Biochemist: The target is an NTF2 domain-containing protein from Gouania willdenowi: MMEKPSAQVAGRAFVRHYYTVLYKEPENLHSFYGKDSLYIHGGLVSNGRSEIQKRVTELSLRDCNTRIRHMDAHFTLSEGIVVQVMGEQSNNMQPMRRFMQTFFLAPEGTAANKFYIHNNMFTYQDEICFSHNFT

The starting minibinder is: MFDPAEVDLTPEQKKKAMKLLGVDVDESISEDEKVLGSVEEENGRVYFFVFYYNKKTGEGQFIVIPADENASSDNLEEAKEEFKKFVDSL

Predicted complex (target, then binder):
Amino acid sequence: MMEKPSAQVAGRAFVRHYYTVLYKEPENLHSFYGKDSLYIHGGLVSNGRSEIQKRVTELSLRDCNTRIRHMDAHFTLSEGIVVQVMGEQSNNMQPMRRFMQTFFLAPEGTAANKFYIHNNMFTYQDEICFSHNFT
Amino acid sequence: MFDPAEVDLTPEQKKKAMKLLGVDVDESISEDEKVLGSVEEENGRVYFFVFYYNKKTGEGQFIVIPADENASSDNLEEAKEEFKKFVDSL
């Protein structure tokens, strides 16, 4: 029986490859996702690989350099892994912006240790504002 | 201890890695199919990473496998050879 890796190991490996593909082949980023996966970017929702591919194109994600400042990963319900990434990311030659991205990695049906992104959420930290909503 | 590093796999090794992930393998790997393998280290233990994706269908998945406890965590090239031996044994 194959030994199960820690959530930290699986999460780190996933994160490294995810951002490498984002940098090198953004047009293939949707391959990390499933048929019913949600890609949420700044509150905009894309459902499924085709919509995700289109959204990545619409966001003009190009030459994204990602600097990871912090990463946590923990097992959660249904043998899933929650991965939280915080860092800085540039897009299309723009200056680095601080971001947070959370992933839920779900098991791929039949085998232990196999995963895909069931959902994720990406937010630039400078787009978060509390002053209008909590005064 | 070493940084994560990609492992160059032969086409035959890629087919075996695809089988490990439960991906159907025809007689040859399509131009649209990609298999990426790498080695990683944590707390003195080596781990093997395999990522498969299909550029045409958008399907993809990955797996992380702990290496044998005897796999060298201090030598990247030895860890890569352990990965290749593991794949060859599939």

Structural biologist: All the structures and binding effects we discuss are computed predictions, not measurements.

Biochemist: What about isoleucine in place of the binder's Leu20 and lysine in place of Phe62?

Structural biologist: Leu20 grazes target Met2, while Phe62 rests against target Phe14 and Phe115. The predicted effect is negative, and no reliable pose emerges. A charge probably suits that aromatic patch poorly. The starting sequence remains the working design.

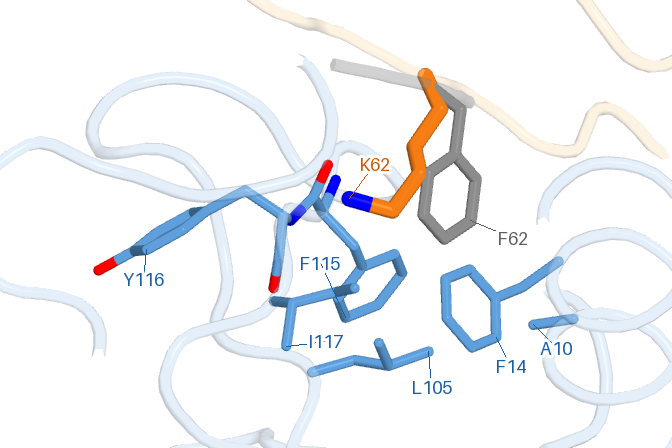
Lysine (orange) in place of Phe62 (gray), overlaid on the earlier pose near target Phe14 and Phe115 (blue). Throughout, dashed lines are the polar contacts of just the one model drawn; the description keeps to bonds found in a majority of the models.

Biochemist: And glutamate in place of Leu20, serine in place of Tyr53 and asparagine in place of Pro66?

Structural biologist: Leu20 skims target Met2, Tyr53 hydrogen-bonds to target Glu25, and Pro66 touches target Glu3. This candidate is predicted to weaken binding. Its placement is uncertain, but serine may be too short to reach Glu25.

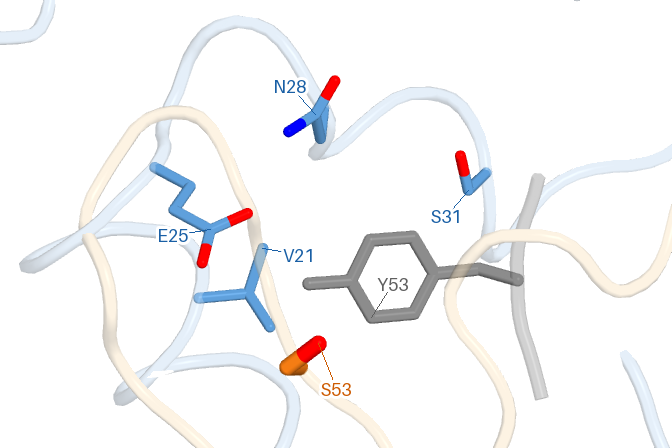
Serine in place of Tyr53, overlaid near target Glu25 and Asn28.

Biochemist: Arginine in place of Glu42, tryptophan in place of Phe49 and methionine in place of Ile63?

Structural biologist: Glu42 pairs with target Arg12, Phe49 meets target Ala13 and His17, and Ile63 meets target Asn113 and Lys114. The candidate is expected to be a weaker binder. With no dependable pose, repulsion between the arginines is only a possibility.

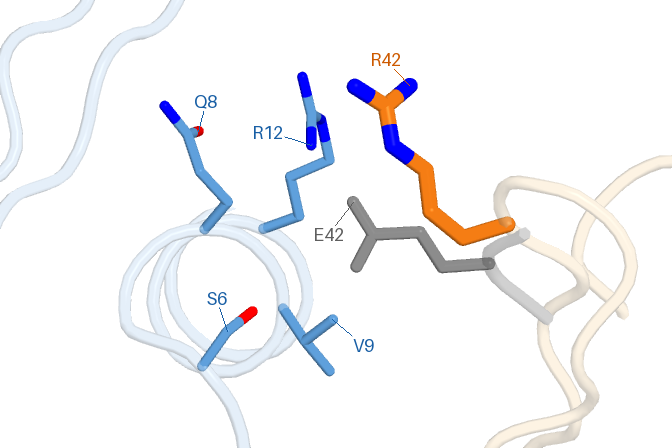
Arginine in place of Glu42, near target Val9 and Arg12.

Biochemist: How about aspartate in place of Asn54 and leucine in place of Phe62?

Structural biologist: Asn54 brushes target Ser31, and Phe62 occupies the aromatic patch. These edits are predicted to impair binding. The geometry is unresolved, though leucine may fill the patch less fully.

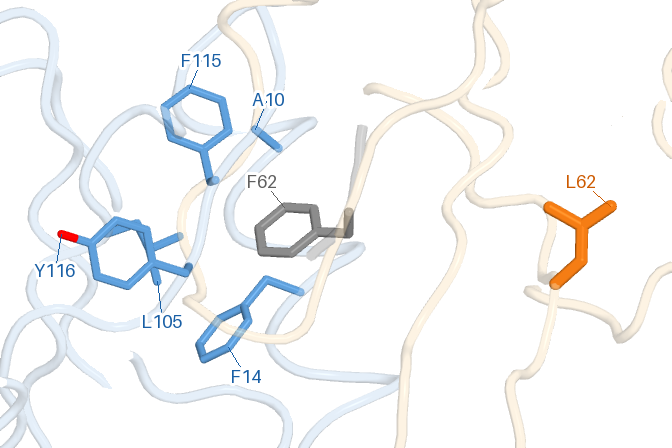
Leucine in place of Phe62, overlaid near target Phe14 and Phe115.

Biochemist: Glutamine in place of Leu21 and serine in place of Pro66?

Structural biologist: Leu21, in the binder's first helix, lies against target Lys114, and Pro66, in its third strand, against target Glu3. The predicted effect is negative, without a clear pose. Both polar replacements may sacrifice nonpolar packing.

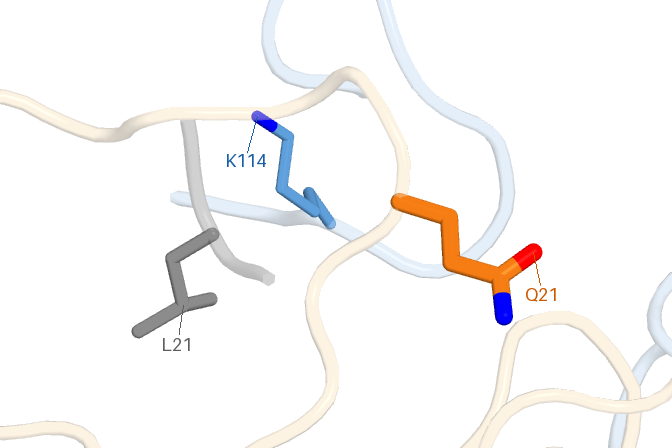
Glutamine in place of Leu21, overlaid near target Lys114.

Biochemist: What of alanine in place of Phe51, phenylalanine in place of Tyr53 and aspartate in place of Phe62?

Structural biologist: The originals engage target Phe32, Glu25 and the aromatic patch, respectively. Weaker binding is predicted. The new contacts are uncertain, but losing two rings and a hydrogen-bonding hydroxyl could all contribute.

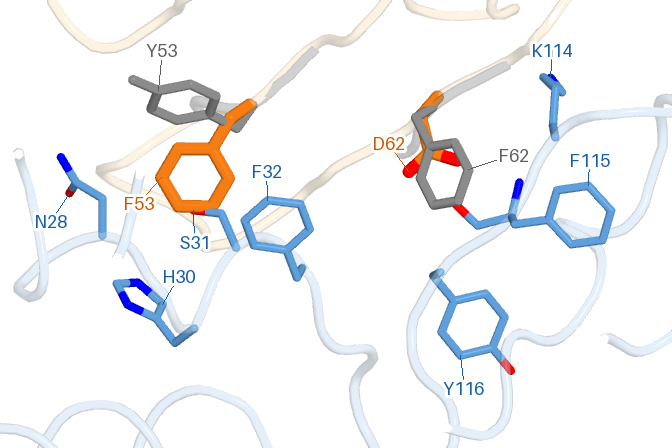
Aspartate in place of Phe62 and phenylalanine in place of Tyr53, overlaid near target Phe115 and Asn28.

Biochemist: Glutamine in place of Pro4 and tryptophan in place of Ile65?

Structural biologist: Pro4, in the binder's opening loop, contacts target Arg16, and Ile65 contacts target Met2. This pair is predicted to impair binding, and there is no trustworthy pose to explain why.

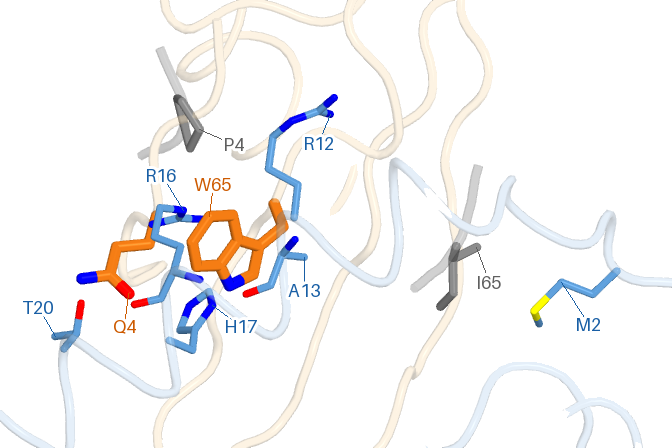
Tryptophan in place of Ile65 and glutamine in place of Pro4, overlaid near target Met2 and Arg16.

Biochemist: And aspartate in place of Phe51 with lysine in place of Glu59?

Structural biologist: Phe51, on the binder's second strand, leans on target Phe32, while Glu59 grazes target Ser31 and Arg49. A weaker binder is expected. Its placement is unsettled, but burying aspartate beside a phenylalanine would probably be costly.

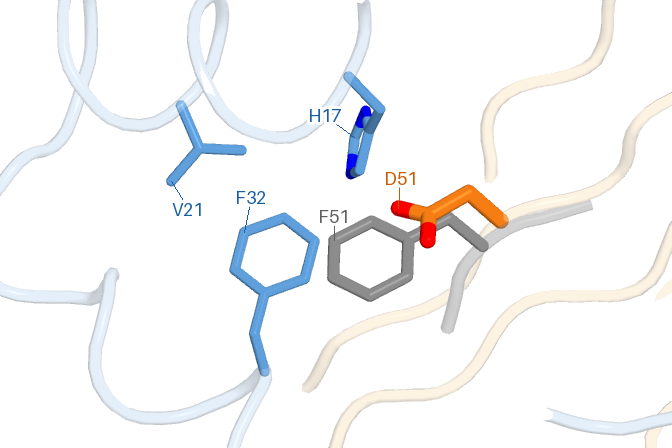
Aspartate in place of Phe51, near target Val21 and Phe32.

Biochemist: What about glutamine in place of Glu40, phenylalanine in place of Glu42 and tyrosine in place of Phe62?

Structural biologist: The glutamates, on the binder's first strand, form salt bridges with target Arg16 and Arg12, respectively, and Phe62 fills the aromatic patch. The edits are predicted to weaken binding and are dropped. No firm pose emerges; lost charge pairing or an awkwardly buried hydroxyl could be responsible.

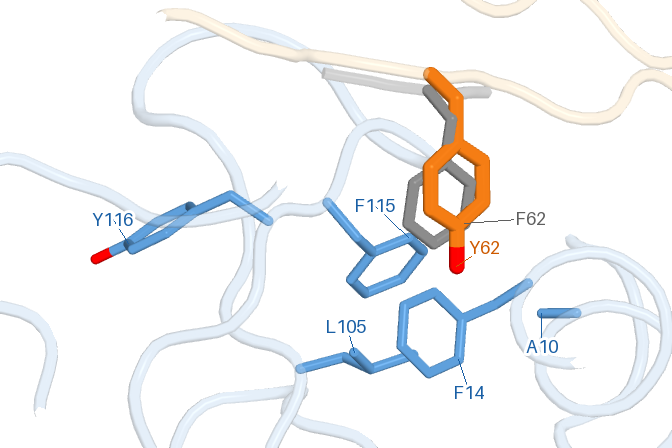
Tyrosine in place of Phe62, overlaid near target Phe14 and Phe115.

Biochemist: Glutamate in place of Asp26, leucine in place of Ile29 and isoleucine in place of Gln61?

Structural biologist: The first two are loop residues without lasting target contact, and Gln61 only brushes target Glu108, Lys114 and Phe115. The predicted effect is positive. Ile61 now packs against Glu108 and Lys114, and binder Glu40 gains a hydrogen bond to target His17. Isoleucine's branched side chain may also steady the binder's third strand, though its contribution isn't isolated. All three edits enter the working design.

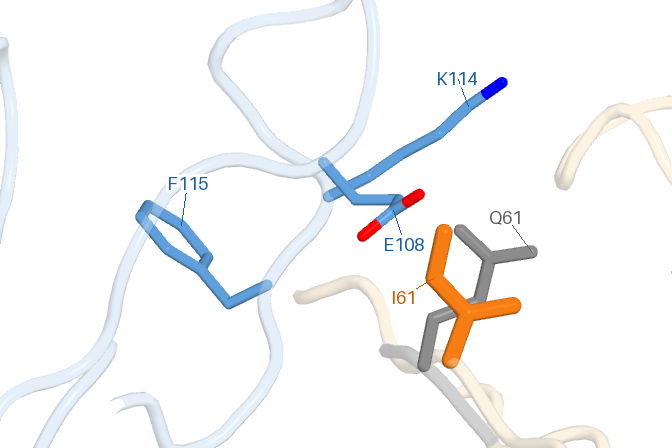
Isoleucine in place of Gln61, near target Glu108 and Lys114.

Biochemist: Then lysine in place of Glu41, glutamine in place of Glu59 and leucine in place of Ile63?

Structural biologist: Glu41 skims target Arg16, Glu59 meets target Arg49, and Ile63 meets target Asn113 and Lys114. The predicted effect is strongly negative, with no reliable pose. Removing acids near arginines may cost electrostatic attraction.

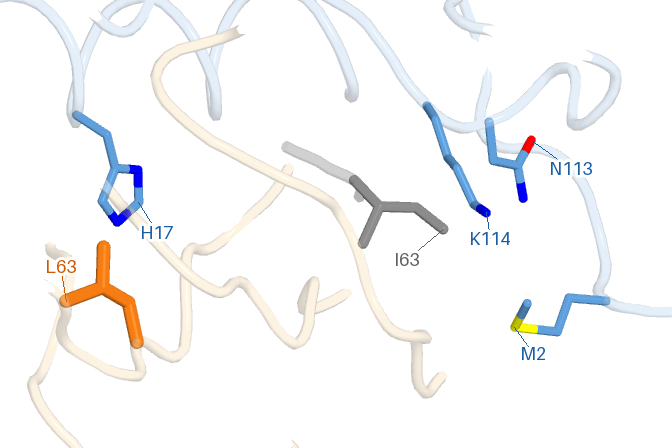
Leucine in place of Ile63, overlaid near target Asn113 and Lys114.

Biochemist: Tyrosine in place of Leu20, lysine in place of Phe49 and glutamine in place of Ile61?

Structural biologist: Leu20 grazes target Met2 and Lys114, Phe49 touches target Ala13 and His17, and Ile61 touches target Glu108 and Lys114. A much weaker binder is expected. The geometry is unclear, but lysine may be unwelcome against the target helix, and Ile61's packing is presumably lost.

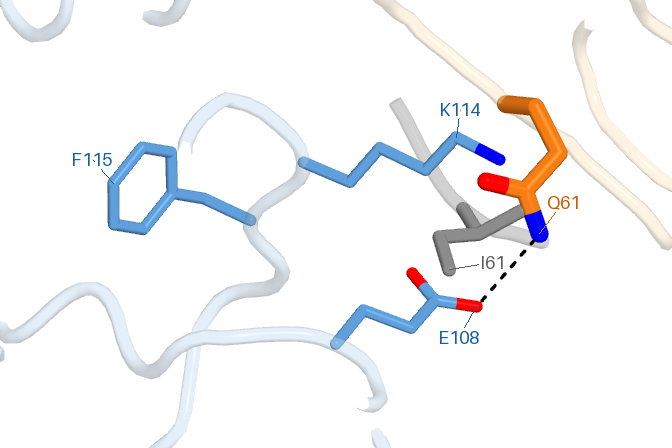
Glutamine in place of Ile61, near target Glu108 and Lys114.

Biochemist: Histidine in place of Phe49 and glutamine in place of Lys55?

Structural biologist: Phe49 faces target Ala13 and His17, while Lys55 just reaches target Asn28. This is predicted to impair binding. No pose is convincing, though a polar ring may suit position 49 poorly.

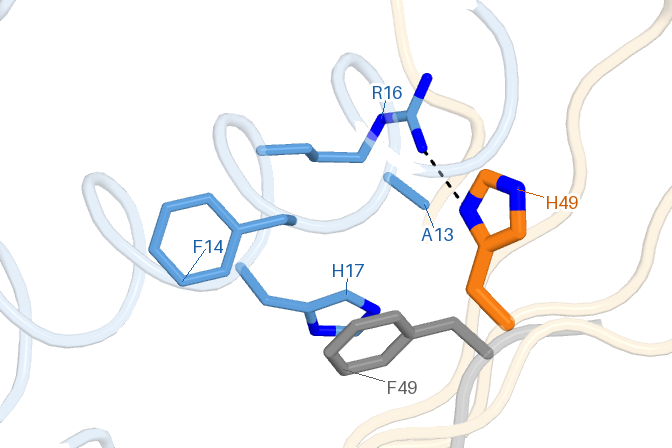
Histidine in place of Phe49, near target Ala13 and His17.

Biochemist: Leucine in place of Phe62 with serine in place of Pro66?

Structural biologist: Phe62 nestles among target Phe14, Phe32, Leu105 and Phe115; Pro66 meets target Glu3 and Pro5. The predicted effect is negative. The binder shifts, and Ser66 hydrogen-bonds to Glu3's backbone. Leu62 keeps the backbone bond to Phe115 but packs only against Phe14, suggesting an underfilled patch.

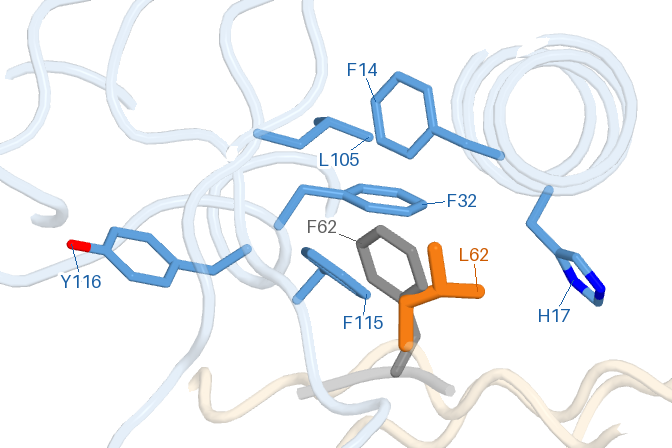
Leucine in place of Phe62, near target Phe14, Phe32 and Phe115.

Biochemist: Valine in place of Pro4 and alanine in place of Phe49?

Structural biologist: Pro4 touches target Arg16, and Phe49 target Ala13 and His17. This candidate is predicted to strengthen binding greatly. Val4 reaches target Arg16, His17 and Thr20, and binder Phe2 gains target Tyr19. Ala49 makes little contact, so its small size may let neighbors settle against the helix, but either edit could drive the gain. Both join the working design.

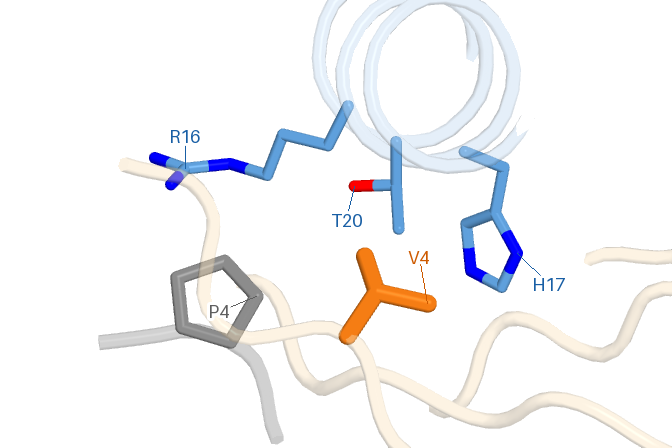
Valine in place of Pro4, with the old binder overlaid on the new pose near target Arg16, His17 and Thr20.

Biochemist: Threonine in place of both Phe2 and Glu59?

Structural biologist: Phe2 lies against target Arg16, Tyr19 and Ile68; Glu59 brushes target Ser31 and Arg49. Binding is predicted to weaken. Thr59 gains target Tyr33, Gly34 and Tyr116, but Thr2 holds no lasting contact, which may outweigh that.

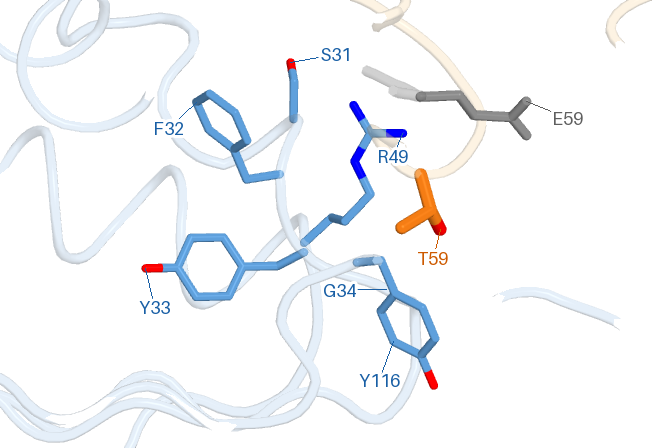
Threonine in place of Glu59, near target Tyr33, Gly34 and Tyr116.

Biochemist: Isoleucine in place of Phe2 and serine in place of Pro66?

Structural biologist: Phe2 has those same partners, and Pro66 touches target Met2 and Glu3. The predicted effect is negative. Ile2 only skims target Arg16, Ser66 keeps just Glu3, and binder Arg45 loses its salt bridge to Glu3, all plausible costs.

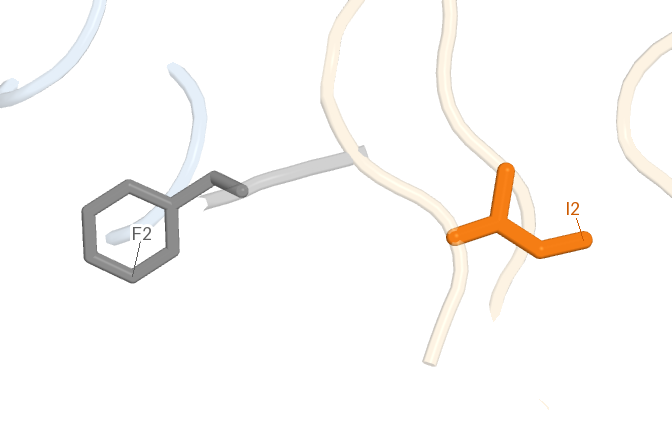
Isoleucine in place of Phe2, with the old binder overlaid on the new pose and no target residue close enough to draw.

Biochemist: Tyrosine in place of Glu42 and methionine in place of Tyr53?

Structural biologist: Glu42 hydrogen-bonds to target Ser6, and Tyr53 to target Glu25. This is expected to be a far weaker binder. Tyr42 meets target Gln8, Val9 and Arg12, and Met53 meets target Val21 and Asn28, but packing apparently cannot replace those hydrogen bonds.

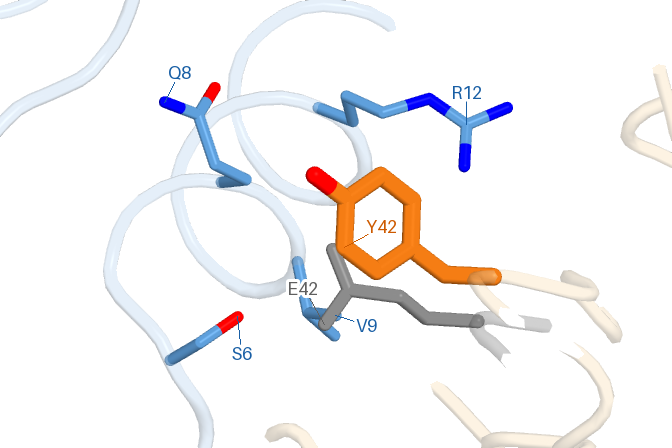
Tyrosine in place of Glu42, near target Ser6, Val9 and Arg12.

Biochemist: Leucine in place of Ala17 and alanine in place of Gly37?

Structural biologist: Binder Ala17 has no stable target partner, and Gly37 grazes target His17. The pair is predicted to improve binding and is kept. Their contacts are essentially unchanged and don't explain the gain.

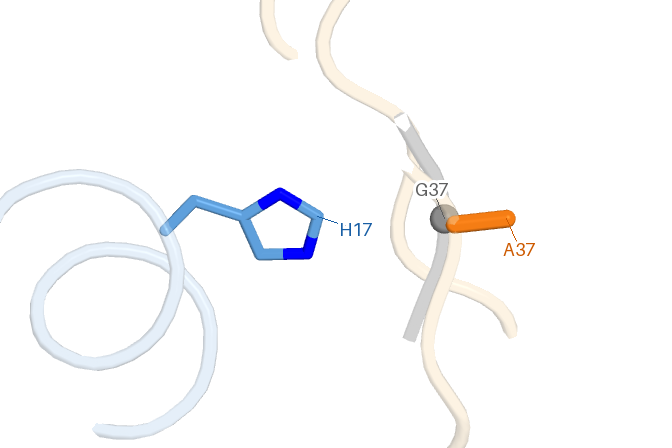
Alanine in place of Gly37, near target His17.

Biochemist: Which design comes out best?

Structural biologist: The one carrying Val4, Leu17, Glu26, Leu29, Ala37, Ala49 and Ile61, predicted to bind far more strongly than the start: MFDVAEVDLTPEQKKKLMKLLGVDVEESLSEDEKVLASVEEENGRVYFAVFYYNKKTGEGIFIVIPADENASSDNLEEAKEEFKKFVDSL

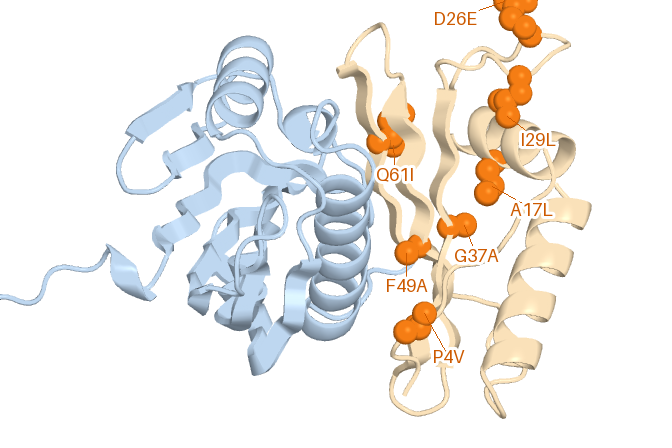
The final complex, with the target pale blue, the binder pale orange and changed side chains as orange spheres.

Biochemist: So what does this target want?

Structural biologist: The predictions favor a binder strand whose Phe62 and Val64 pair backbones with target Phe115 and Asn113. They favor phenylalanines at binder positions 51 and 62 for the target's aromatic residues, Tyr53 to hydrogen-bond with target Glu25, and glutamates at 40 and 42 facing target Arg12, Arg16 and Ser6. Val4, a small Ala49 and Ile61 accompany predicted gains, while Phe2 and Pro66 seem worth keeping. The predictions disfavor replacing Phe62, putting polar residues at 49 or 51, and removing acids near the target's arginines. Because the edits come in groups, each preference remains an inference.